# Reading a Helical Interface on a PadR-Family Regulator

The target is a transcriptional regulator of the PadR family from Nocardia, possibly just one domain of it. PadR proteins are DNA-binding regulators that typically repress genes.

Target sequence: MRITPTVASVLREFLEDPSRSRYGFELMKCCEIPSGSLYPILARLERAAWIIGQSESIDPVKEGRPPRKHYRLTETGTVAARAALANFSAHLDKLSARLRLPVTD

The site centers on a long target helix running from L85 to L99. Leucines L92, L95 and L99 give it a greasy stripe, while H91, K94 and R98 add polar and positive character. Around it lie an early helix (P5 to R12), the loop near E32, and the tail from R100 to D105.

The binder is a 74-residue minibinder made of four helices. Helices 1 and 2 supply most of the contacts, and helices 3 and 4 cover the H91 to R98 side.

Starting binder: ESYKELLKEFRKAIKSSNYREAYRILKQLASIYVAIARKRGGTYSELYKQVGEDDDEEFFRDFFKEIWEEVKQQ

Modelled complex:
Amino acid sequence: MRITPTVASVLREFLEDPSRSRYGFELMKCCEIPSGSLYPILARLERAAWIIGQSESIDPVKEGRPPRKHYRLTETGTVAARAALANFSAHLDKLSARLRLPVTD
Amino acid sequence: ESYKELLKEFRKAIKSSNYREAYRILKQLASIYVAIARKRGGTYSELYKQVGEDDDEEFFRDFFKEIWEEVKQQ
């Protein structure tokens, strides 16, 4: 799975508490990204089985709204997300080391 | 000296897991590097050999190709 900086930010938020379910609106807010960026990422993560999505268990009539979908890391997804972020960070560090210029006038 | 300051800020962003900021700074560093390479008459193939030769990752190739084209348009 290809990790972009935006994907990395979403994974970081999940990893803050892997057992916690998150709504899409929370992730948009925490990561400062719009729905058009977030939901394709969530779809990719669901397809990879890194996260699982579930609709709320609410009575829409009593609550006055439809159930919202929330997401959490799977056990496999937690391991994969940690490895992916470590690899992404390593690639950025490696690239930065190759871009160093000598100090000259 | 601004180049050294950018490297400091990059490390700070990585340490704090601010991946979007780290990537933004890395693009700035890469743009400076590519501009120097182009001014000296370098080609994309020569640049990629210098900075990406040790990696098979598509990430490095795509990253430098994008920066090369952006600098070319300036």

Every structure and every binding outcome here is computed; none has been measured. Each design changes the running best, which at first is this starting binder.

## 1. Y19->M + R20->Y + D54->W

The verdict on Y19->M + R20->Y + D54->W is a prediction of reduced binding, so the running best stays. In the running best, Y19 on helix 2 nestles among the target's A8, R12, L85 and F88. Its neighbor R20 hydrogen-bonds to the backbone of C31 and E32, and D54, in a loop, forms a salt bridge with R98. The model gives no trustworthy placement for the replacements. One plausible cost is the D54 salt bridge, since tryptophan has no charge to offer R98, but the three changes can't be separated.

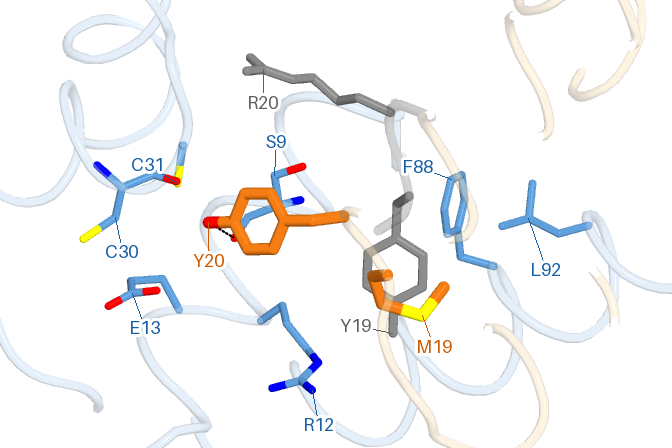
Y19->M and R20->Y near target residues S9, R12, C31 and F88, with the old side chains gray, the new ones orange and the target blue. Dashes in these pictures mark polar contacts in a single prediction; the discussion ignores those that don't recur across predictions.

## 2. Y3->D + A22->F + L26->M

Variant Y3->D + A22->F + L26->M: predicted affinity loss. The running best is unchanged. Y3, on helix 1, lies against the target's L99, R100 and L101 and hydrogen-bonds to the backbone of L99. L26, on helix 2, sits on the L92, L95 and S96 surface, with small A22 close to L92. Again the new contacts can't be read reliably. Aspartate is a poor substitute for an aromatic ring beside leucines, which may be part of the problem, though the trio hides each change's share.

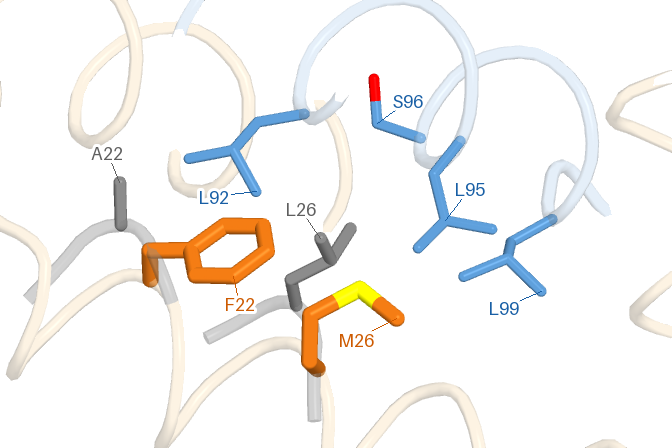
L26->M and A22->F near target residues L92, L95, S96 and L99, with the variant laid onto the earlier design's pose.

## 3. Y33->H + F60->S

Y33->H + F60->S in the binder, when compared with the running best, produces tighter predicted binding, and both changes carry forward. On helix 2, Y33 touches the target's L99; H33 keeps that contact and adds V103. On helix 4, F60 covers H91, K94 and L95, whereas S60 hydrogen-bonds to R98. Serine's small polar side chain may suit this charged patch better than a bulky ring. The pair was changed together, so neither earns the credit alone.

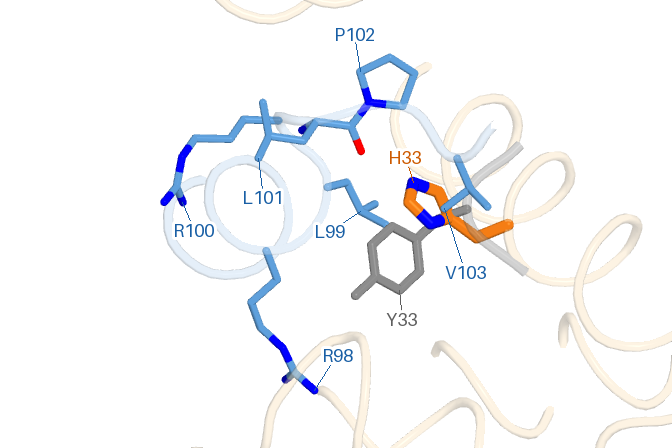
Y33->H near target residues L99, R100, L101, P102 and V103.

## 4. R40->K

Looked at R40->K today. Predicted call: reduces binding. The change is dropped. R40, near the end of helix 2, uses its side chain to hydrogen-bond to the backbone of the target's T104. K40 keeps the positive charge but has no lasting contact with the target. Lysine has fewer hydrogen-bonding groups than arginine, which probably matters here. S60 also loses its bond to R98, while D62 gains a salt bridge with R2.

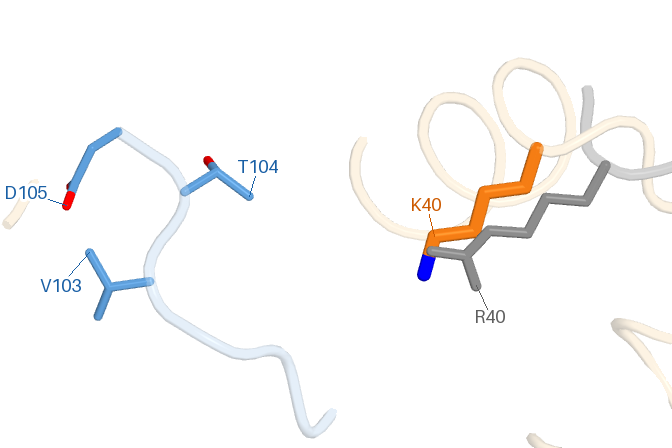
R40->K near target residues V103, T104 and D105.

## 5. Y23->F + I32->L + F59->L

The verdict on Y23->F + I32->L + F59->L is reduced binding, as predicted by the model, and the running best stands. Here the whole binder settles differently on the target. Y23, on helix 2, leaves P5, and F23 lies near A8, S9 and R12. On helix 4, F59 had covered F88, H91 and L95; L59 instead meets M1 and I3. I32 faces no target residue in either form. Y3 loses its hold on L99. The smaller, non-aromatic L59 may anchor helix 4 less well, but the shift blurs any single cause.

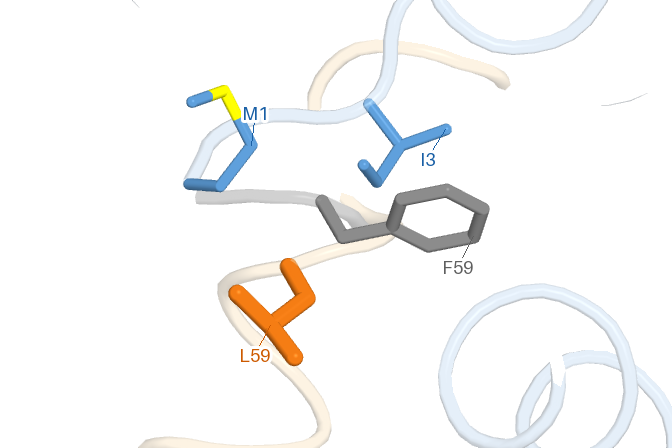
F59->L near target residues M1 and I3, with the old binder laid onto the new pose.

## 6. F63->R

Variant F63->R: predicted affinity loss, and a large one. The change is rejected. F63, on helix 4, rests against the target's L95. R63 turns to the backbone of I3 for a hydrogen bond and ends up close to R2, another positive charge. Giving up a greasy contact for a spot beside a like charge is a likely reason for the drop. Y3 gains bonds to the backbone of R100 and L101 but leaves L99 and P102.

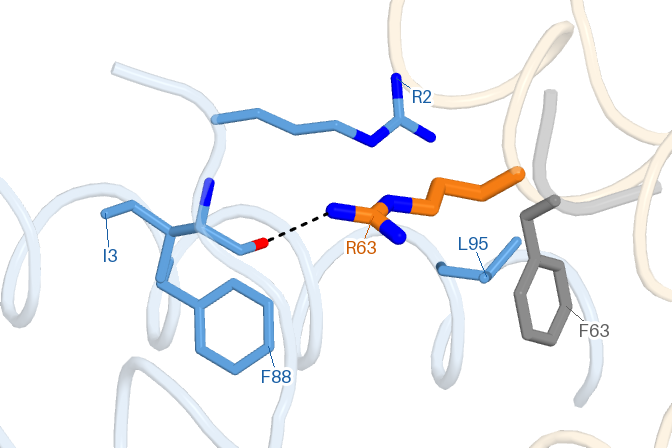
F63->R near target residues R2, I3, F88 and L95.

## 7. L7->Y + I14->M

L7->Y + I14->M in the binder, when compared with the running best, produces tighter binding in the prediction. Both changes are kept. On helix 1, L7 touches only the target's R100. Y7 reaches S96, L99 and R100 and hydrogen-bonds to the backbone of S96. Further along, I14 meets L92, and M14 adds S89. Tyrosine can pair a broad ring with a polar hydroxyl, a plausible fit for this mixed surface. How the gain divides between the two is unknown.

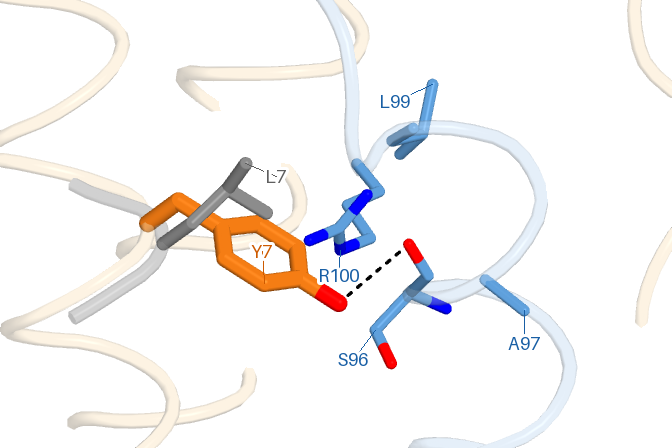
L7->Y near target residues S96, A97, L99 and R100.

## 8. G52->M

Looked at G52->M today. Predicted call: enhances binding. It joins the running best. G52, on helix 3, has no side chain to offer and only grazes the target's R98. M52 lies across L95 and R98. This is a lone change, so the gain belongs to it: a long, flexible, greasy side chain probably fills space that glycine left open. Nearby, E53 picks up a salt bridge with R98, while E57 lets go of H91.

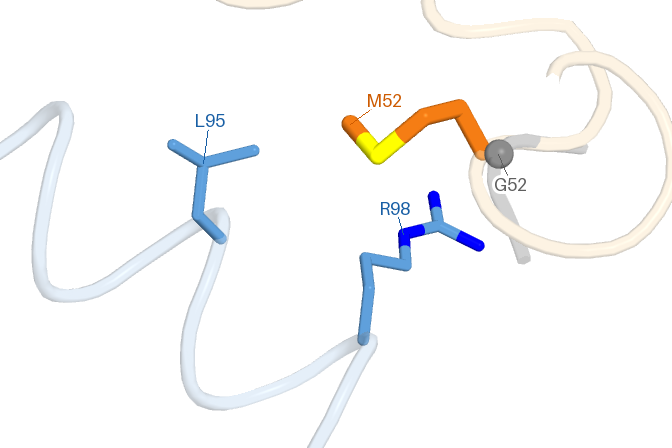
G52->M near target residues L95 and R98.

## 9. N18->D + H33->Y + E57->D

The verdict on N18->D + H33->Y + E57->D is reduced binding, again a prediction, and nothing carries forward. H33 touches the target's L99, P102 and V103 and hydrogen-bonds to the backbone of L101; Y33 keeps only L99. E57, in a loop, has a salt bridge with K94, and D57 bridges both K94 and R98. Residue 18 makes no lasting contact either way. The extra salt bridges don't explain a loss, but the thinner contact at position 33 might.

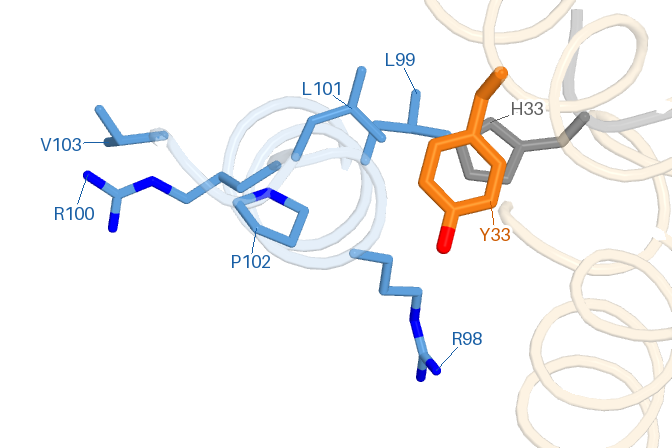
H33->Y near target residues L99, R100, L101, P102 and V103.

## 10. F10->R + R40->Y + E53->D

Variant F10->R + R40->Y + E53->D: predicted affinity loss, a large one. The running best holds. F10, on helix 1, covers the target's L92 and S96. R10 finds a salt bridge with D93 and a bond to S96 but gives up L92. Y40 loses R40's links to T104 and D105, and the shorter D53 falls away from R98. Lost greasy cover and lost charge pairing may both contribute; the three changes aren't separable.

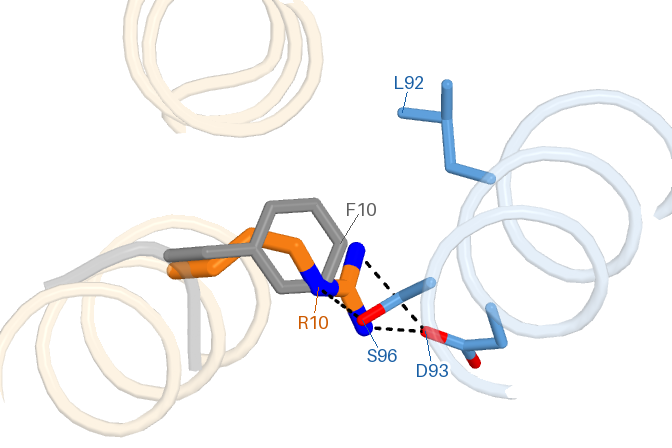
F10->R near target residues L92, D93 and S96.

## 11. H33->Y

H33->Y in the binder, when compared with the running best, produces looser predicted binding, so H33 stays. This time the change stands alone. Y33 touches the target's L99 and L101 but loses P102, V103 and the hydrogen bond to the backbone of L101. I36, further along helix 2, also leaves V103. The smaller, polar histidine probably fits this tail better than tyrosine does.

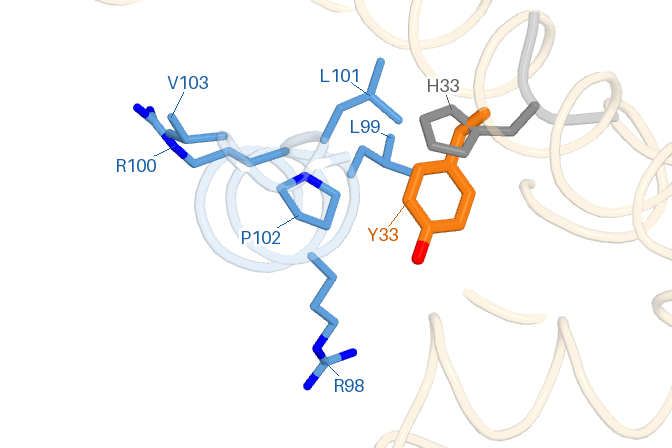
H33->Y near target residues L99, L101, P102 and V103.

## 12. K15->R + R20->Q + I32->S

Looked at K15->R + R20->Q + I32->S today. Predicted call: enhances binding. All three carry forward. Q20 stays against the target's P5, T6 and S9, trading R20's bonds to the backbone of C31 and E32 for one to S9. Positions 15 and 32 have no lasting target contact before or after. Y19 gains a hydrogen bond to S89. Uncharged, polar glutamine may suit the neighboring serine and threonine, but the contacts don't settle which change helps.

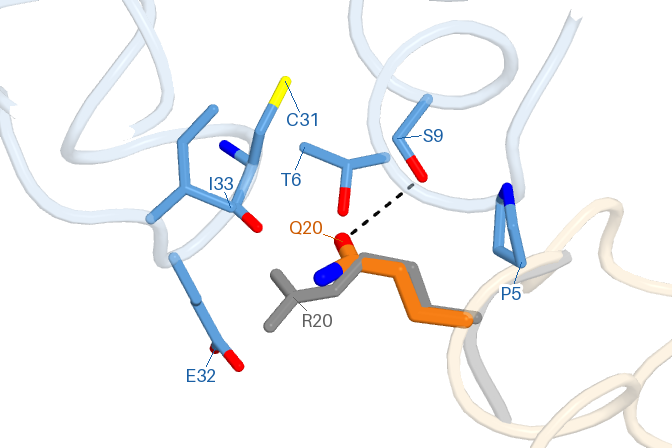
R20->Q near target residues P5, T6, S9, C31 and E32.

## 13. H33->Y + E57->D

The verdict on H33->Y + E57->D is greatly reduced binding, by prediction, and the running best remains. Y33 swaps V103 and the bond to the backbone of L101 for simple contact with L99 and L101. D57 again bridges the target's K94 and R98. Y3 drops L99 and P102, and Y7 loses its bond to S96. The loosening of helix 1 may explain the fall better than anything at D57 itself.

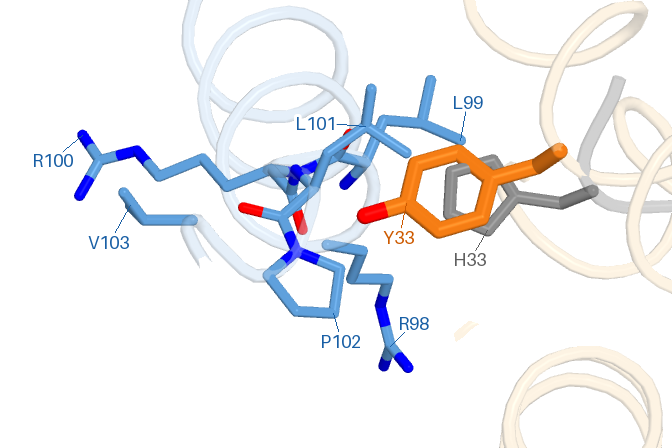
H33->Y near target residues L99, R100, L101 and V103.

## 14. H33->Y + E53->G

Variant H33->Y + E53->G: predicted affinity parity. With no gain, the running best stays. Here Y33 keeps everything H33 had: L99, V103 and the hydrogen bond to the backbone of L101. G53 gives up E53's salt bridge with the target's R98, but the backbone of V51 now bonds to R98 and E58 pairs with R2. These replacements may balance the loss.

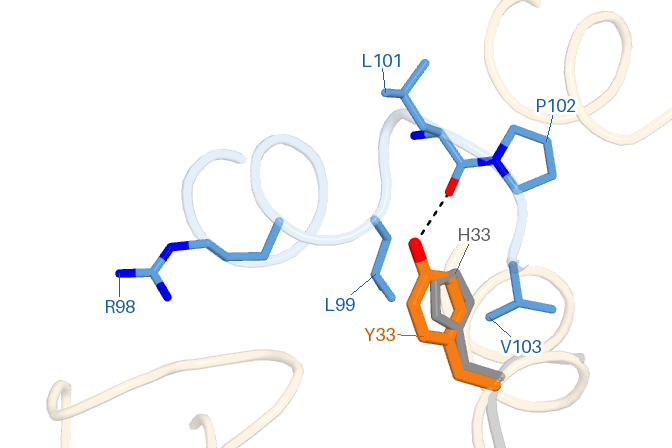
H33->Y near target residues L99, L101, P102 and V103.

## 15. Y19->F + H33->Y

Y19->F + H33->Y in the binder, when compared with the running best, produces much looser binding, according to the model. Neither is kept. F19 still fills the pocket of A8, R12, L85 and F88 on the target, but without a hydroxyl it can't hydrogen-bond to S89. Y33 retains only L99. The missing hydroxyl is a reasonable suspect, though Y33 shares the blame.

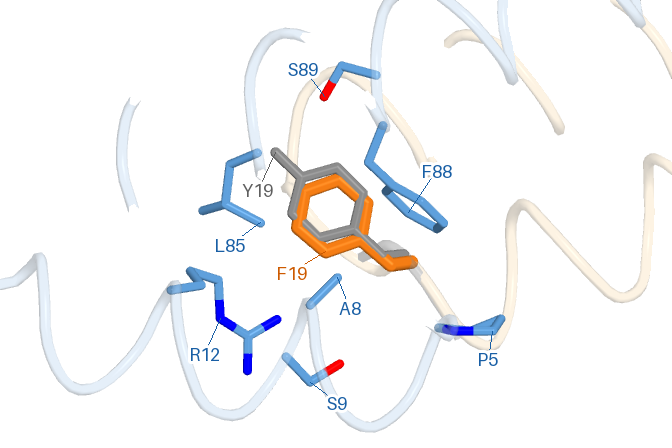
Y19->F near target residues A8, R12, L85, F88 and S89.

## 16. Y3->F + D55->Q + S60->A

Looked at Y3->F + D55->Q + S60->A today. Predicted call: reduces binding, by a large margin. The running best is retained. F3 has no hydroxyl to bond with the backbone of the target's L99, and it touches only P102. Q55 has no charge to pair with K94, so D55's salt bridge goes. Position 60 is marginal in both forms. Lost polar links probably drive the drop, in shares that can't be assigned.

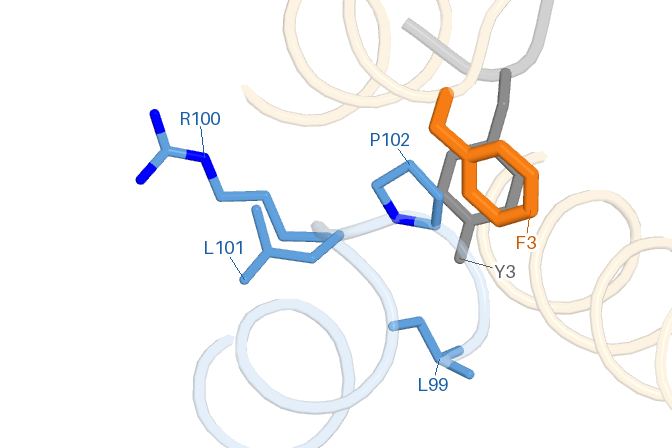
Y3->F near target residues L99, R100, L101 and P102.

## 17. R40->K + E57->D

The verdict on R40->K + E57->D is greatly reduced binding, once more a prediction, and both are set aside. K40 makes only fleeting contact with T104 and D105, where R40 has a hydrogen bond and a salt bridge. D57 and D54 both pair with the target's K94 and R98, yet M52 leaves L95 and R98. The weaker grip of K40 is a likely factor, in line with its loss when changed alone.

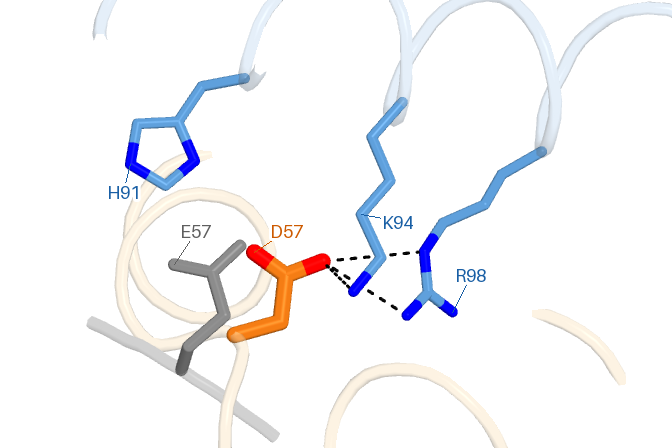
E57->D near target residues H91, K94 and R98.

## The best design

The overall best is the design from number 12, predicted to bind far better than the starting binder. It carries Y33->H, F60->S, L7->Y, I14->M, G52->M, K15->R, R20->Q and I32->S.

Final binder: ESYKELYKEFRKAMRSSNYQEAYRILKQLASSHVAIARKRGGTYSELYKQVMEDDDEEFSRDFFKEIWEEVKQQ

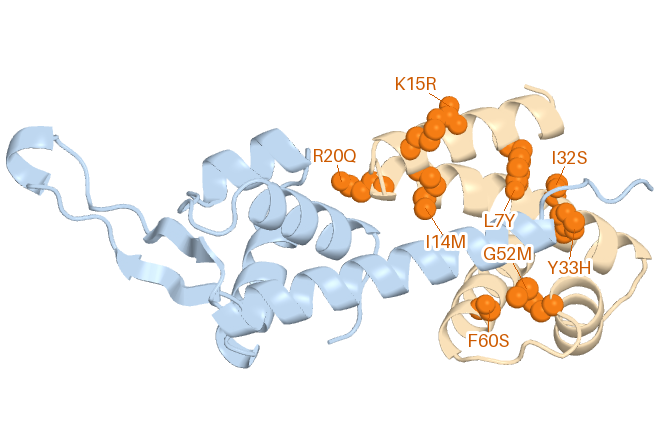
The whole final complex, with the target pale blue, the binder pale orange and the side chains that differ from the start shown as orange spheres.

## What this target wants from a binder

The predictions favor greasy and aromatic side chains along the target's L92, L95 and L99. F10, L26, F59, F63 and F64 supply them in the final design. Arginine at 63 is costly by itself; the losses at 10, 26 and 59 came with other changes. M52 is the clearest gain, filling space beside L95 and R98.

They also favor tyrosines that combine a ring with a hydrogen bond: Y3 to the backbone of L99, Y7 to the backbone of S96, and Y19 to S89. Removing the hydroxyl at 3 or 19 coincided with large losses, always alongside other changes.

At the tail, arginine at 40 is favored over lysine, which fails alone and in company. Histidine at 33 is favored over tyrosine, but more gently: tyrosine loses alone, yet draws level when paired with E53->G.

Near K94 and R98, acidic side chains fit the positive charge. More salt bridges aren't automatically better, though: E57->D adds them and still falls short in all three designs that include it, never tested alone. What to avoid, on these predictions, is a positive charge beside R2, or trading greasy cover on the leucines for polar contacts.